Nanobody design against an NYN domain-containing protein from Actinomycetota

The target is an NYN domain-containing protein from Actinomycetota, and the sequence used may be one domain of it.

Target sequence: MPRRPARRAATPASQPPDASTQRTVLVDAENVRRSIWPNIPGDELVALSEDWAREHEVDVVVVFEREGETADEWLIREAARFSPYWLVTSDRELRELAGRGAERVIGGGSFARELLKRR

Starting nanobody: QVQLQESGGGLVQAGGSLRLSCVASGRPTSEDLMVWFRQAPGKERKFVAAILDEYTRYAESVKGRFTISRDNAKNTVHLQMNSLKPEDTAVYYCHSTDIETMEQYWGKGTQVTVSS

The two are predicted to dock like this:
């Protein structure tokens, strides 16, 4: 059963972003963490994404599956509320359904490698 | 500005079929992201199916039973619902997103009731 994205430091689950000028980066967590071997643990993905976002002066939302809703379903519904936003996923259909309105779409593997350079 | 009107809901026995329609007015929505959601009493609104151009996505609970389609000549999106179950009982909402402006629109909903 899909679960609501777990509350992590980088996930403002109860509130849309209020900043009008700062980019929000929406991360398809399972796509990114599974794009590289060994897979990135979920807690580490959140921590690395937050560090990366701070360095690049952007907001980040790392989206995990939650009860009643997959990450894909949440992104398809919610991404427009974060405009201007970047989407991080290599899922072809999701890139079209949630990423057509994105300012930029980044591959899951490319993002994973960028995050791991910071270790 | 877009107005969305759903139709085709009703009462049906389990195993039956219904076809929902969502007619848009105000402007063409052929390039919009169109989504069906549903809301059972006392529950959150849940994703059912989405269509943008030739791309579609379905909730796991409806795959193989529901089909989303678009008739651009009539500015209409359909949801064909087959093999209905009591668990499909909900108000079904049509939703559109203009992907150039990111404006979103909701319909008023249509009730689907599936009796056992």
């Amino acid at each position: 059963m899909p679960r609501r994205p777990a509350r992590r430091a980088a996930t403002p689950a109860s509130q849309p972003p209020d900043a009008s000028t700062q980019r929000t980066v929406l991360v398809d967590a399972e796509n990114v963490r599974r794009s590289i071997w060994p897979n990135i643990p979920g807690d580490e993905l959140v921590a690395l994404s937050e560090d990366w976002a701070r360095e690049h002066e952007v907001d980040v939302v790392v989206v995990f599956e939650r009860e009643g809703e997959t990450a894909d379903e949440w992104l398809i519904r919610e991404a427009a509320r974060f405009s201007p936003y970047w989407l991080v996923t290599s899922d072809r259909e999701l890139r079209e359904l949630a990423g057509r309105g994105a300012e930029r779409v980044i591959g899951g593997g490319s993002f994973a490698r960028e995050l791991l350079k910071r270790r | 500005q877009v107005q969305l009107q759903e139709s085709g809901g009703g009462l049906v026995q389990a195993g039956g079929s219904l076809r929902l329609s969502c007619v848009a007015s105000g402007r063409p929505t052929s390039e919009d992201l169109m989504v069906w959601f549903r809301q059972a009493p006392g529950k959150e609104r849940k994703f059912v199916a989405a269509i943008l151009d030739e791309y579609t996505r379905y909730a796991e609970s409806v795959k193989g039973r529901f089909t989303i389609s678009r008739d651009n000549a009539k500015n209409t999106v359909h949801l064909q619902m087959n093999s209905l179950k009591p668990e499909d009982t909900a108000v079904y909402y049509c939703h559109s997103t203009d992907i150039e402006t990111m404006e979103q629109y909701w319909g008023k909903g249509t009730q689907v009731t599936v009796s056992s």

The structures and outcomes described here were all computed by a model; none was measured in an experiment.

The first mutant carried p.Glu31Gly, in CDR1 of the binder (numbers simply count along each chain as shown). It ranked better than the starting design in the calculation. Neither the original glutamate nor the glycine held a lasting contact with the target, so the contacts do not explain the gain. The edit removed a negative charge and a whole side chain, but which of those mattered, if either, cannot be told. Gly31 was carried forward, and this mutant became the working design.

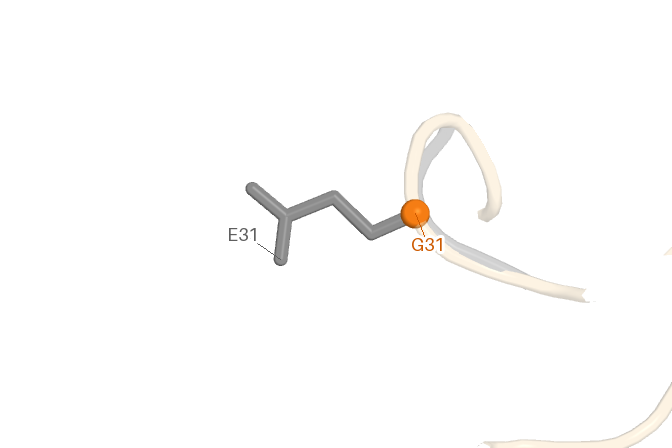
In this close-up of p.Glu31Gly the old side chain is gray and the new one orange, with blue kept for target residues, none of which is close enough to be drawn. Dashes in these pictures mark polar contacts in a single prediction; the description keeps to bonds found in a majority of the models.

Next came p.Thr97Val, in CDR3. Predicted affinity fell sharply against the working design, which kept its threonine. Thr97 had made only a glancing contact with the target's Ala80. With valine, the model no longer placed the binder with any confidence, so there are no new contacts to read. Valine is close to threonine in size and more hydrophobic, which should not in itself offend an alanine. The contacts leave this large drop unexplained.

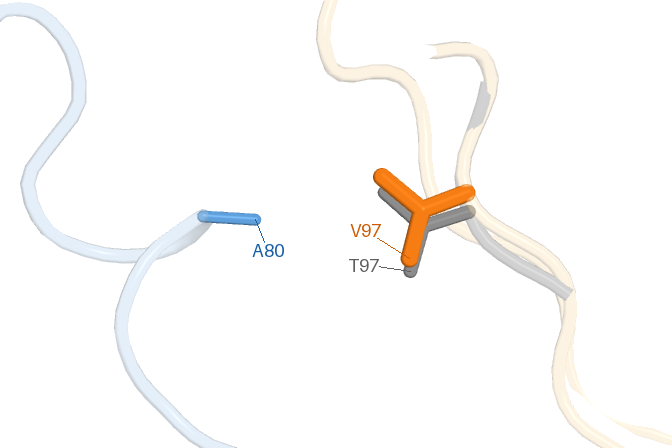
Close-up of p.Thr97Val in the binder, with the target's Ala80 drawn.

Two edits were then made together: p.Leu52Ile in CDR2 and p.His95Trp in CDR3. The pair ranked better than the working design. Leu52 had rested against the target's Leu97 and Arg100; Ile52 kept both and added Glu96. His95 had held nothing lasting on the target, whereas Trp95 lightly touched the target's Ile76 and Arg77. Both changes plausibly add nonpolar contact, but the edits were never separated, so neither can be given the credit. Both were carried forward, and the working design now held Gly31, Ile52 and Trp95.

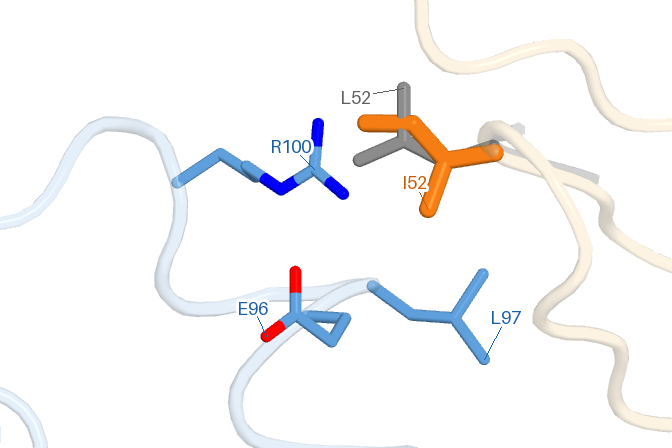
Close-up of p.Leu52Ile in the binder, with the target's Glu96, Leu97 and Arg100 drawn.

The following mutant, p.Ile52Asn, returned to that CDR2 position. The calculation strongly disfavored it, and Ile52 stayed. The isoleucine had been in contact with the target's Glu96, Leu97 and Arg100. With asparagine, the model lost its confident placement of the binder. The likely reason is polarity: asparagine is a poor substitute for a greasy side chain beside Leu97, even though the neighboring Glu96 and Arg100 are charged.

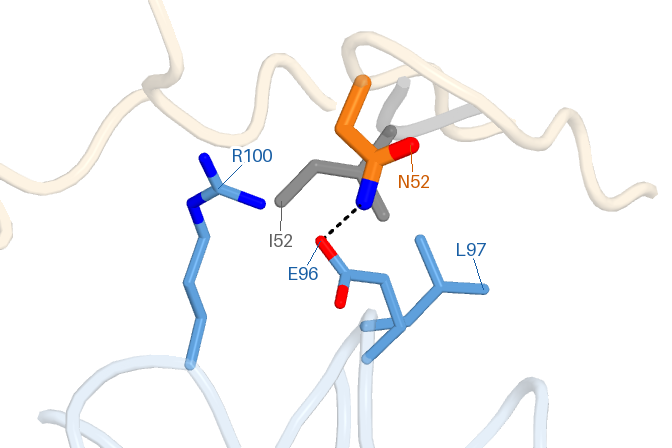
Close-up of p.Ile52Asn in the binder, with the target's Glu96, Leu97 and Arg100 drawn.

In p.Gln104Glu, a CDR3 glutamine became a glutamate. The mutant ranked about level with the working design, which was left as it was. Gln104 had only brushed the target's Arg81, while Glu104 formed a salt bridge with it. Opposite charges make that new contact sensible, yet the predicted ranking hardly responded. One possible inference is that a salt bridge here adds little beyond what the rest of the interface already supplies.

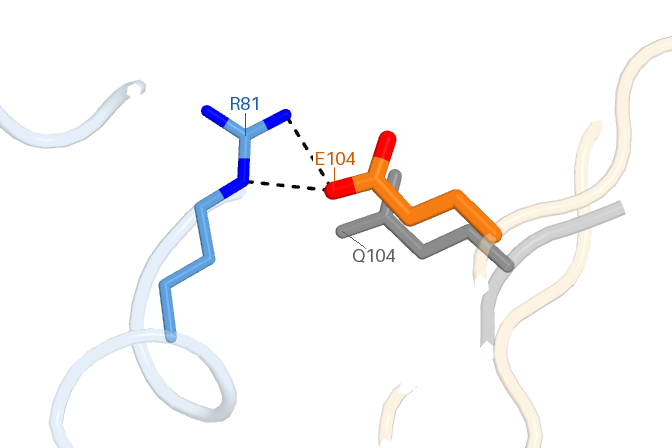
Close-up of p.Gln104Glu in the binder, with the target's Arg81 drawn.

The edit p.Ala59Gly, at the end of CDR2, also left the predicted ranking about where it was, and Ala59 was retained. Alanine and glycine alike made only a slight contact with the target's Glu73. Elsewhere, the binder's Arg57 lost its salt bridge with the target's Glu93. Removing one methyl group at a lightly used position would be expected to cost little, and the loss at Glu93 did not visibly change the outcome.

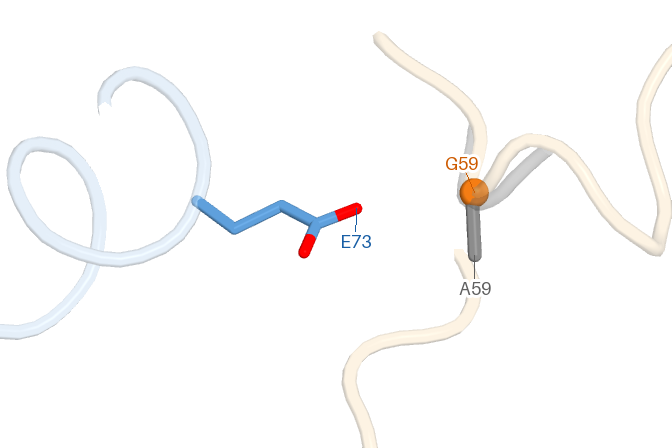
Close-up of p.Ala59Gly in the binder, with the target's Glu73 drawn.

Position 52 was edited again, this time as p.Ile52Ser. Predicted affinity dropped a long way, and the isoleucine remained in the working design. Ile52 had been lying against the target's Glu96, Leu97 and Arg100, and with serine the model could not settle on a reliable arrangement. Serine is both smaller and more polar than isoleucine. As with asparagine, the loss of nonpolar surface is the probable cause.

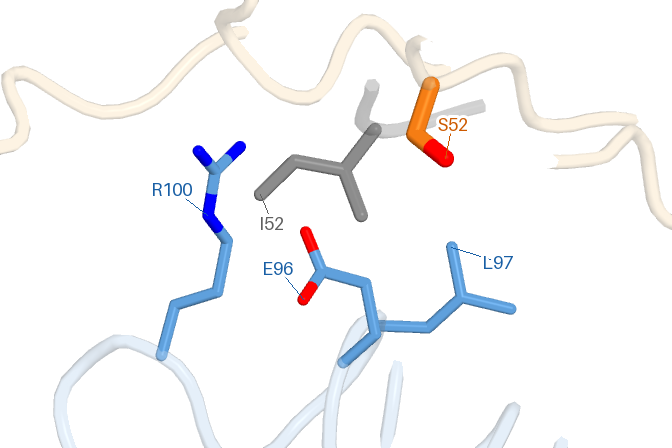
Close-up of p.Ile52Ser in the binder, with the target's Glu96, Leu97 and Arg100 drawn.

One residue along in CDR2, the next mutant had p.Asp53Gln. It ranked far worse than the working design, so Asp53 was kept. The aspartate had formed a salt bridge with the target's Arg100. Glutamine is polar but carries no charge, and with it the modelled complex was no longer confident. The inference is that Arg100 needs a negative partner here, and that polarity alone does not replace one.

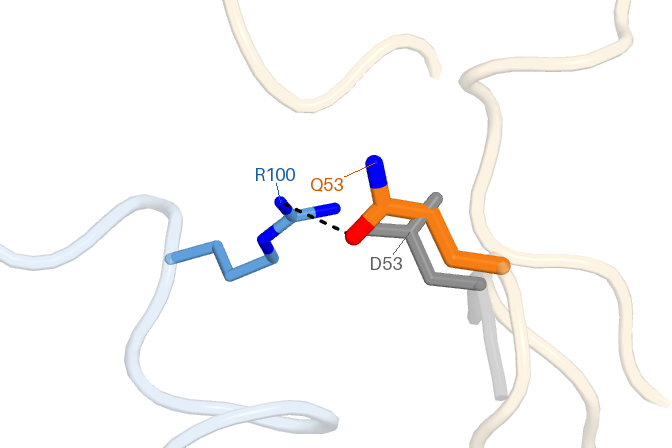
Close-up of p.Asp53Gln in the binder, with the target's Arg100 drawn.

The edit p.Arg57Pro, still in CDR2, was predicted to weaken binding greatly, and the arginine stayed. Arg57 had made salt bridges with three acidic target residues, Asp72, Asp91 and Glu93, while also lying against Ile76. Proline has no charge and a much shorter side chain, so it cannot supply those salt bridges. That is the likely reason the model lost its confident placement, though proline's effect on the loop itself may also have contributed.

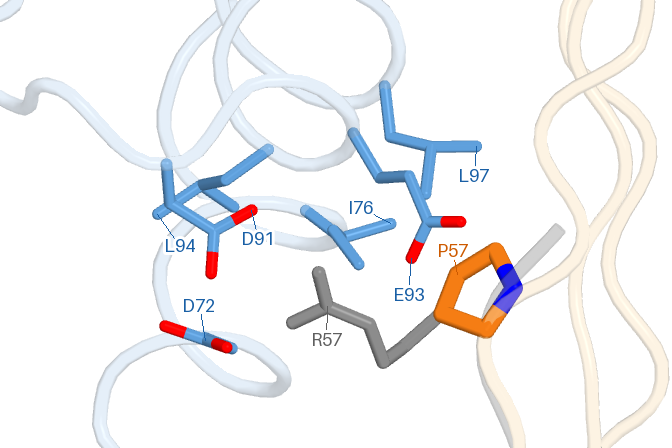
Close-up of p.Arg57Pro, with the variant laid onto the earlier design's pose and the target's Asp72, Ile76, Asp91, Glu93, Leu94 and Leu97 drawn.

With p.Tyr55Arg, a CDR2 tyrosine was exchanged for arginine. The calculation disfavored this heavily, and Tyr55 was kept. In the working design the tyrosine rested on the target's Glu93 and Glu96. A positive charge might seem welcome beside two glutamates, but the model gave no dependable pose for the arginine mutant. A reasonable inference is that the aromatic ring matters more at this position than a matching charge does.

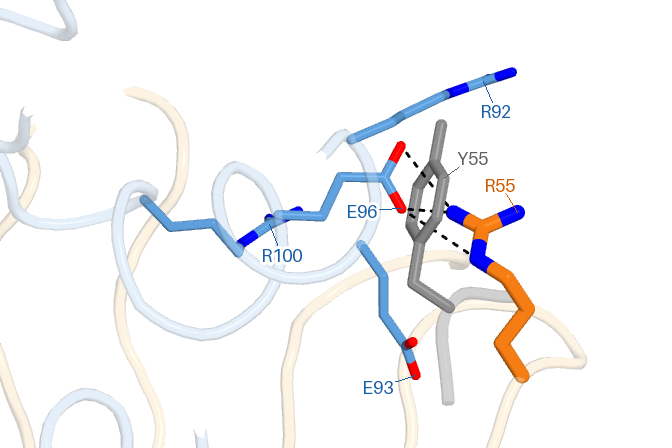
Close-up of p.Tyr55Arg in the binder, with the target's Arg92, Glu93, Glu96 and Arg100 drawn.

The CDR3 edit p.Thr97Val was then made again, now on a working design that already held Ile52 and Trp95. This time it ranked far better. Thr97 had no lasting contact of its own, while Val97 settled against the target's Ala80, and the binder's Trp95 gained firmer contact with the target's Arg77. Small nonpolar groups suit each other, which fits the new contact. The same edit had fared very badly before Ile52 and Trp95 were present, so its predicted benefit seems to depend on its surroundings, although the contacts do not show how. Val97 was carried forward, and the working design now held Gly31, Ile52, Trp95 and Val97.

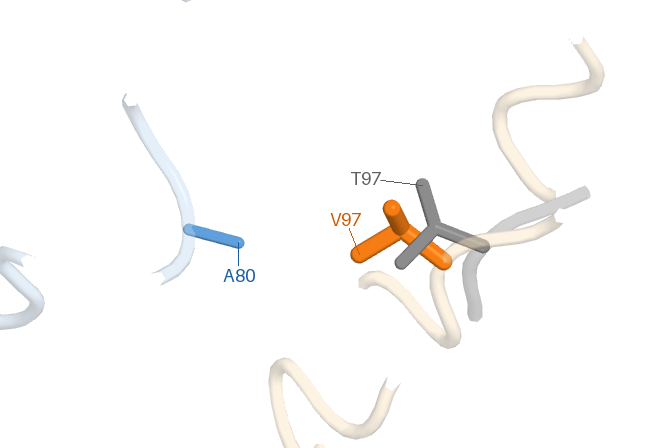
Close-up of p.Thr97Val in the binder, on the design that already holds Ile52 and Trp95, with the target's Ala80 drawn.

The next mutant returned to the CDR2 tyrosine with p.Tyr55Asn. Its predicted affinity was far lower, and Tyr55 remained. The tyrosine was still lying against the target's Glu93 and Glu96, and asparagine left the model without a trustworthy pose. Asparagine is smaller and has no ring. Like the arginine result, this suggests that a polar group cannot stand in for the broad aromatic surface.

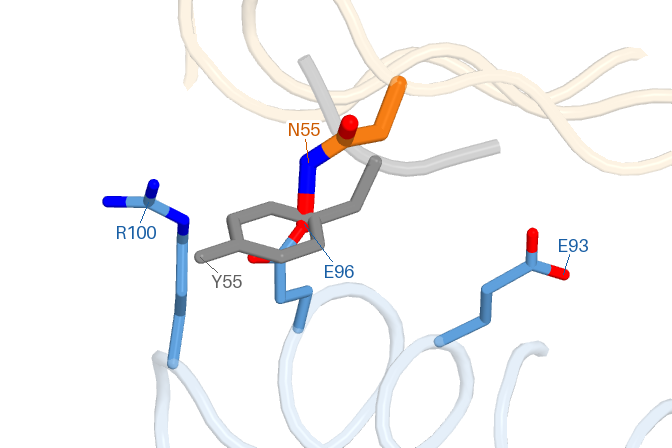
Close-up of p.Tyr55Asn in the binder, with the target's Glu93, Glu96 and Arg100 drawn.

In CDR1, p.Leu33Trp replaced a leucine with a much larger aromatic residue. The mutant ranked far worse, and Leu33 was kept. The leucine had sat against the target's Ile76, one nonpolar side chain against another. Tryptophan is also largely nonpolar, so lost hydrophobicity is an unlikely explanation. Its bulk is the better suspect, since the model could not place the mutant with confidence.

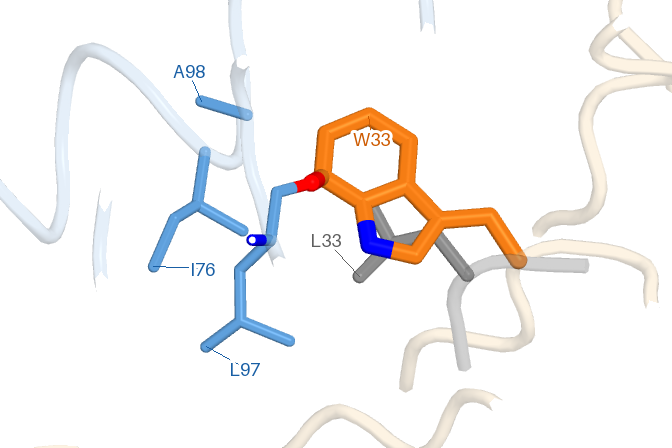
Close-up of p.Leu33Trp in the binder, with the target's Ile76, Leu97 and Ala98 drawn.

Two CDR3 edits, p.Glu100Lys and p.Gln104Glu, were combined in the following mutant. It ranked about the same as the working design, which did not change. Neither Glu100 nor Lys100 held a lasting contact with the target. Gln104 had lightly touched the target's Ala80 and Arg81, and Glu104 made closer contact with Arg81, including a salt bridge. The charge pairing is again sensible, and again it brought no clear predicted gain.

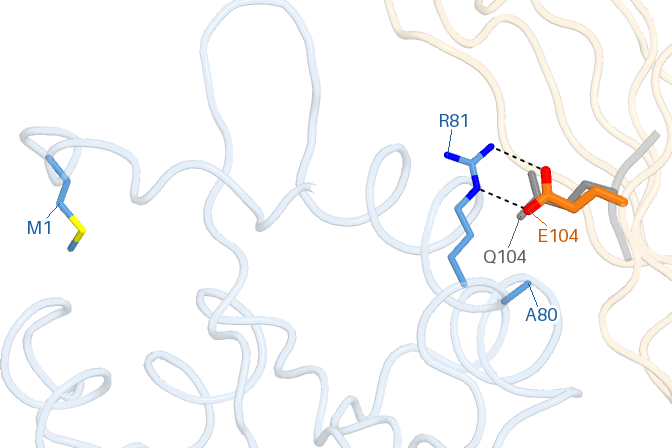
Close-up of p.Gln104Glu from the mutant that also carries p.Glu100Lys, with the target's Met1, Ala80 and Arg81 drawn.

The edit p.Pro28Asn, near the start of CDR1, made little difference to the predicted ranking, and Pro28 was retained. Proline and asparagine were both without a steady contact on the target. The binder's Arg57 did lose its salt bridge with the target's Glu93, as it had with glycine at position 59, and once more the outcome barely moved. A position this detached from the target would be expected to have little direct say.

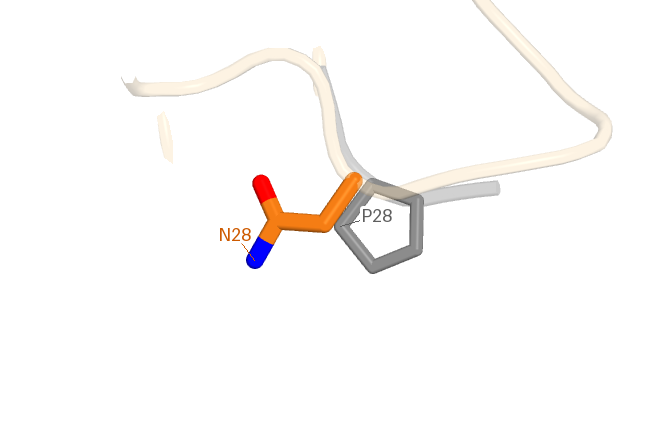
Close-up of p.Pro28Asn in the binder, where no target residue is close enough to be drawn.

Another edit of the CDR2 tyrosine, p.Tyr55Pro, was predicted to weaken binding severely, and Tyr55 stayed in place. The tyrosine's contacts with the target's Glu93 and Glu96 had no reliable replacement, because the model again lost confidence in the complex. Proline is nonpolar but small and not aromatic. That fits the inference drawn from arginine and asparagine: what they all lack is the ring.

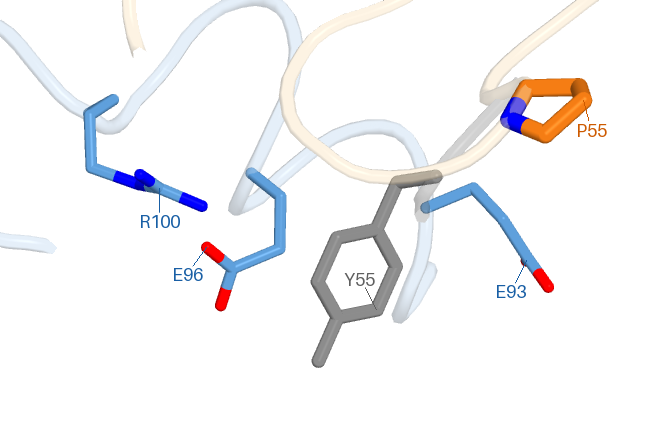
Close-up of p.Tyr55Pro, with the variant laid onto the earlier design's pose and the target's Glu93, Glu96 and Arg100 drawn.

The next mutant joined p.Pro28Asn in CDR1 to p.Asp98Glu in CDR3. The calculation put it about level with the working design, so neither edit was adopted. None of the four side chains, old or new, held the target steadily. Aspartate to glutamate also keeps the negative charge, which makes a small effect unsurprising. This time Arg57 did not lose its salt bridge with Glu93, so that loss does not reliably follow from Asn28.

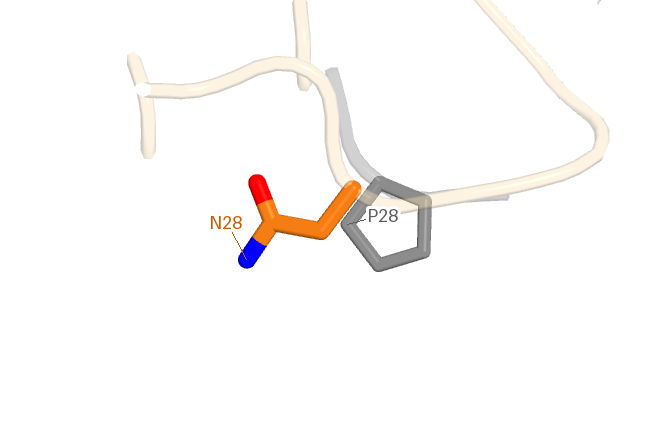
Close-up of p.Pro28Asn from the mutant that also carries p.Asp98Glu, where no target residue is close enough to be drawn.

Tested without a companion, p.Glu100Lys in CDR3 ranked much as the working design did, and Glu100 was kept. The edit reverses the charge, but neither the glutamate nor the lysine made a lasting contact with the target. With no close partner on either side of the change, a small predicted effect is reasonable.

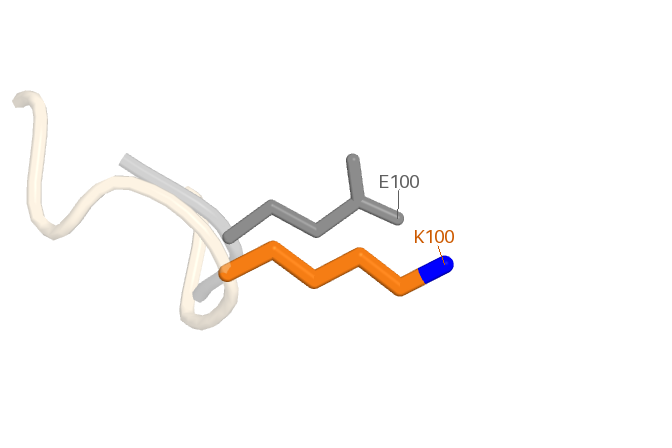
Close-up of p.Glu100Lys in the binder, where no target residue is close enough to be drawn.

The edit p.Thr29Val, in CDR1, brought no clear change in predicted affinity, and Thr29 stayed. Threonine and valine were equally without steady contact on the target. Swapping a polar group for a nonpolar one would be expected to matter little where the side chain has nothing to meet.

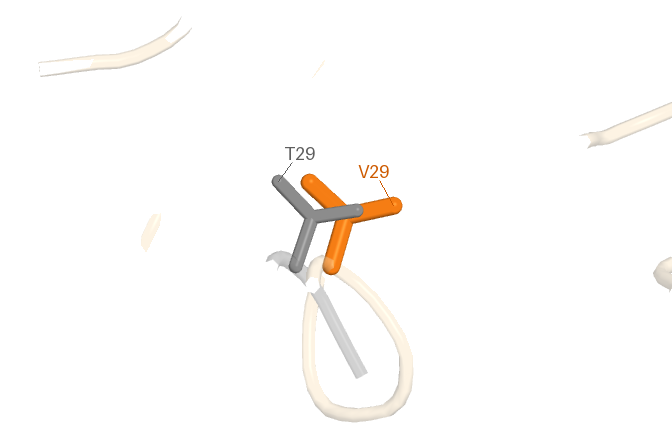
Close-up of p.Thr29Val in the binder, where no target residue is close enough to be drawn.

The best design overall was therefore the working design holding p.Glu31Gly, p.Leu52Ile, p.His95Trp and p.Thr97Val. It ranked far better than the starting nanobody, and its modelled interface was confident.

Final nanobody: QVQLQESGGGLVQAGGSLRLSCVASGRPTSGDLMVWFRQAPGKERKFVAAIIDEYTRYAESVKGRFTISRDNAKNTVHLQMNSLKPEDTAVYYCWSVDIETMEQYWGKGTQVTVSS

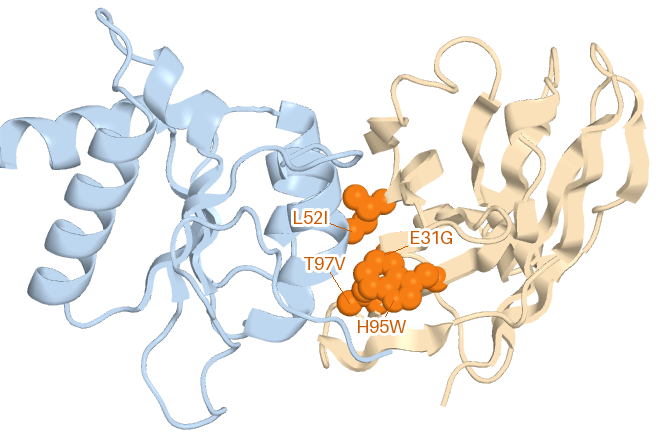
The whole final complex, with the target pale blue, the binder pale orange and the side chains that differ from the start shown as orange spheres.

What the predictions favor on this target is a nonpolar core framed by well-placed charges. CDR2 carries much of it. Position 52 needs a nonpolar side chain against the target's Glu96, Leu97 and Arg100: leucine and isoleucine both gave confident models, while asparagine and serine did not. Position 53 should keep its aspartate for Arg100. Position 55 should keep its tyrosine beside Glu93 and Glu96, since arginine, asparagine and proline all failed there in the calculation. Position 57 calls for arginine, facing Asp72, Asp91 and Glu93; losing the Glu93 link alone appeared tolerable, but replacing the whole side chain with proline did not.

Around that loop, position 33 favors leucine against Ile76, and tryptophan is best avoided. In CDR3, Val97 against Ala80 is favored when Ile52 and Trp95 are present, and should not be assumed to help without them. Trp95 lies on Arg77, but its own value was never separated from that of Ile52. Phe37, Phe47, Ile99 and Met102 also line the modelled interface; they were never varied, so keeping them is a precaution rather than a tested rule.

Positions 28, 29, 59, 98, 100 and 104 tolerated the edits tried and offered little predicted gain, even where Glu104 gained a salt bridge with Arg81. Gly31 was favored for reasons the contacts do not reveal. The safest course is to protect the nonpolar and charged contacts of CDR2 first, and to retest CDR3 edits whenever their neighbors change.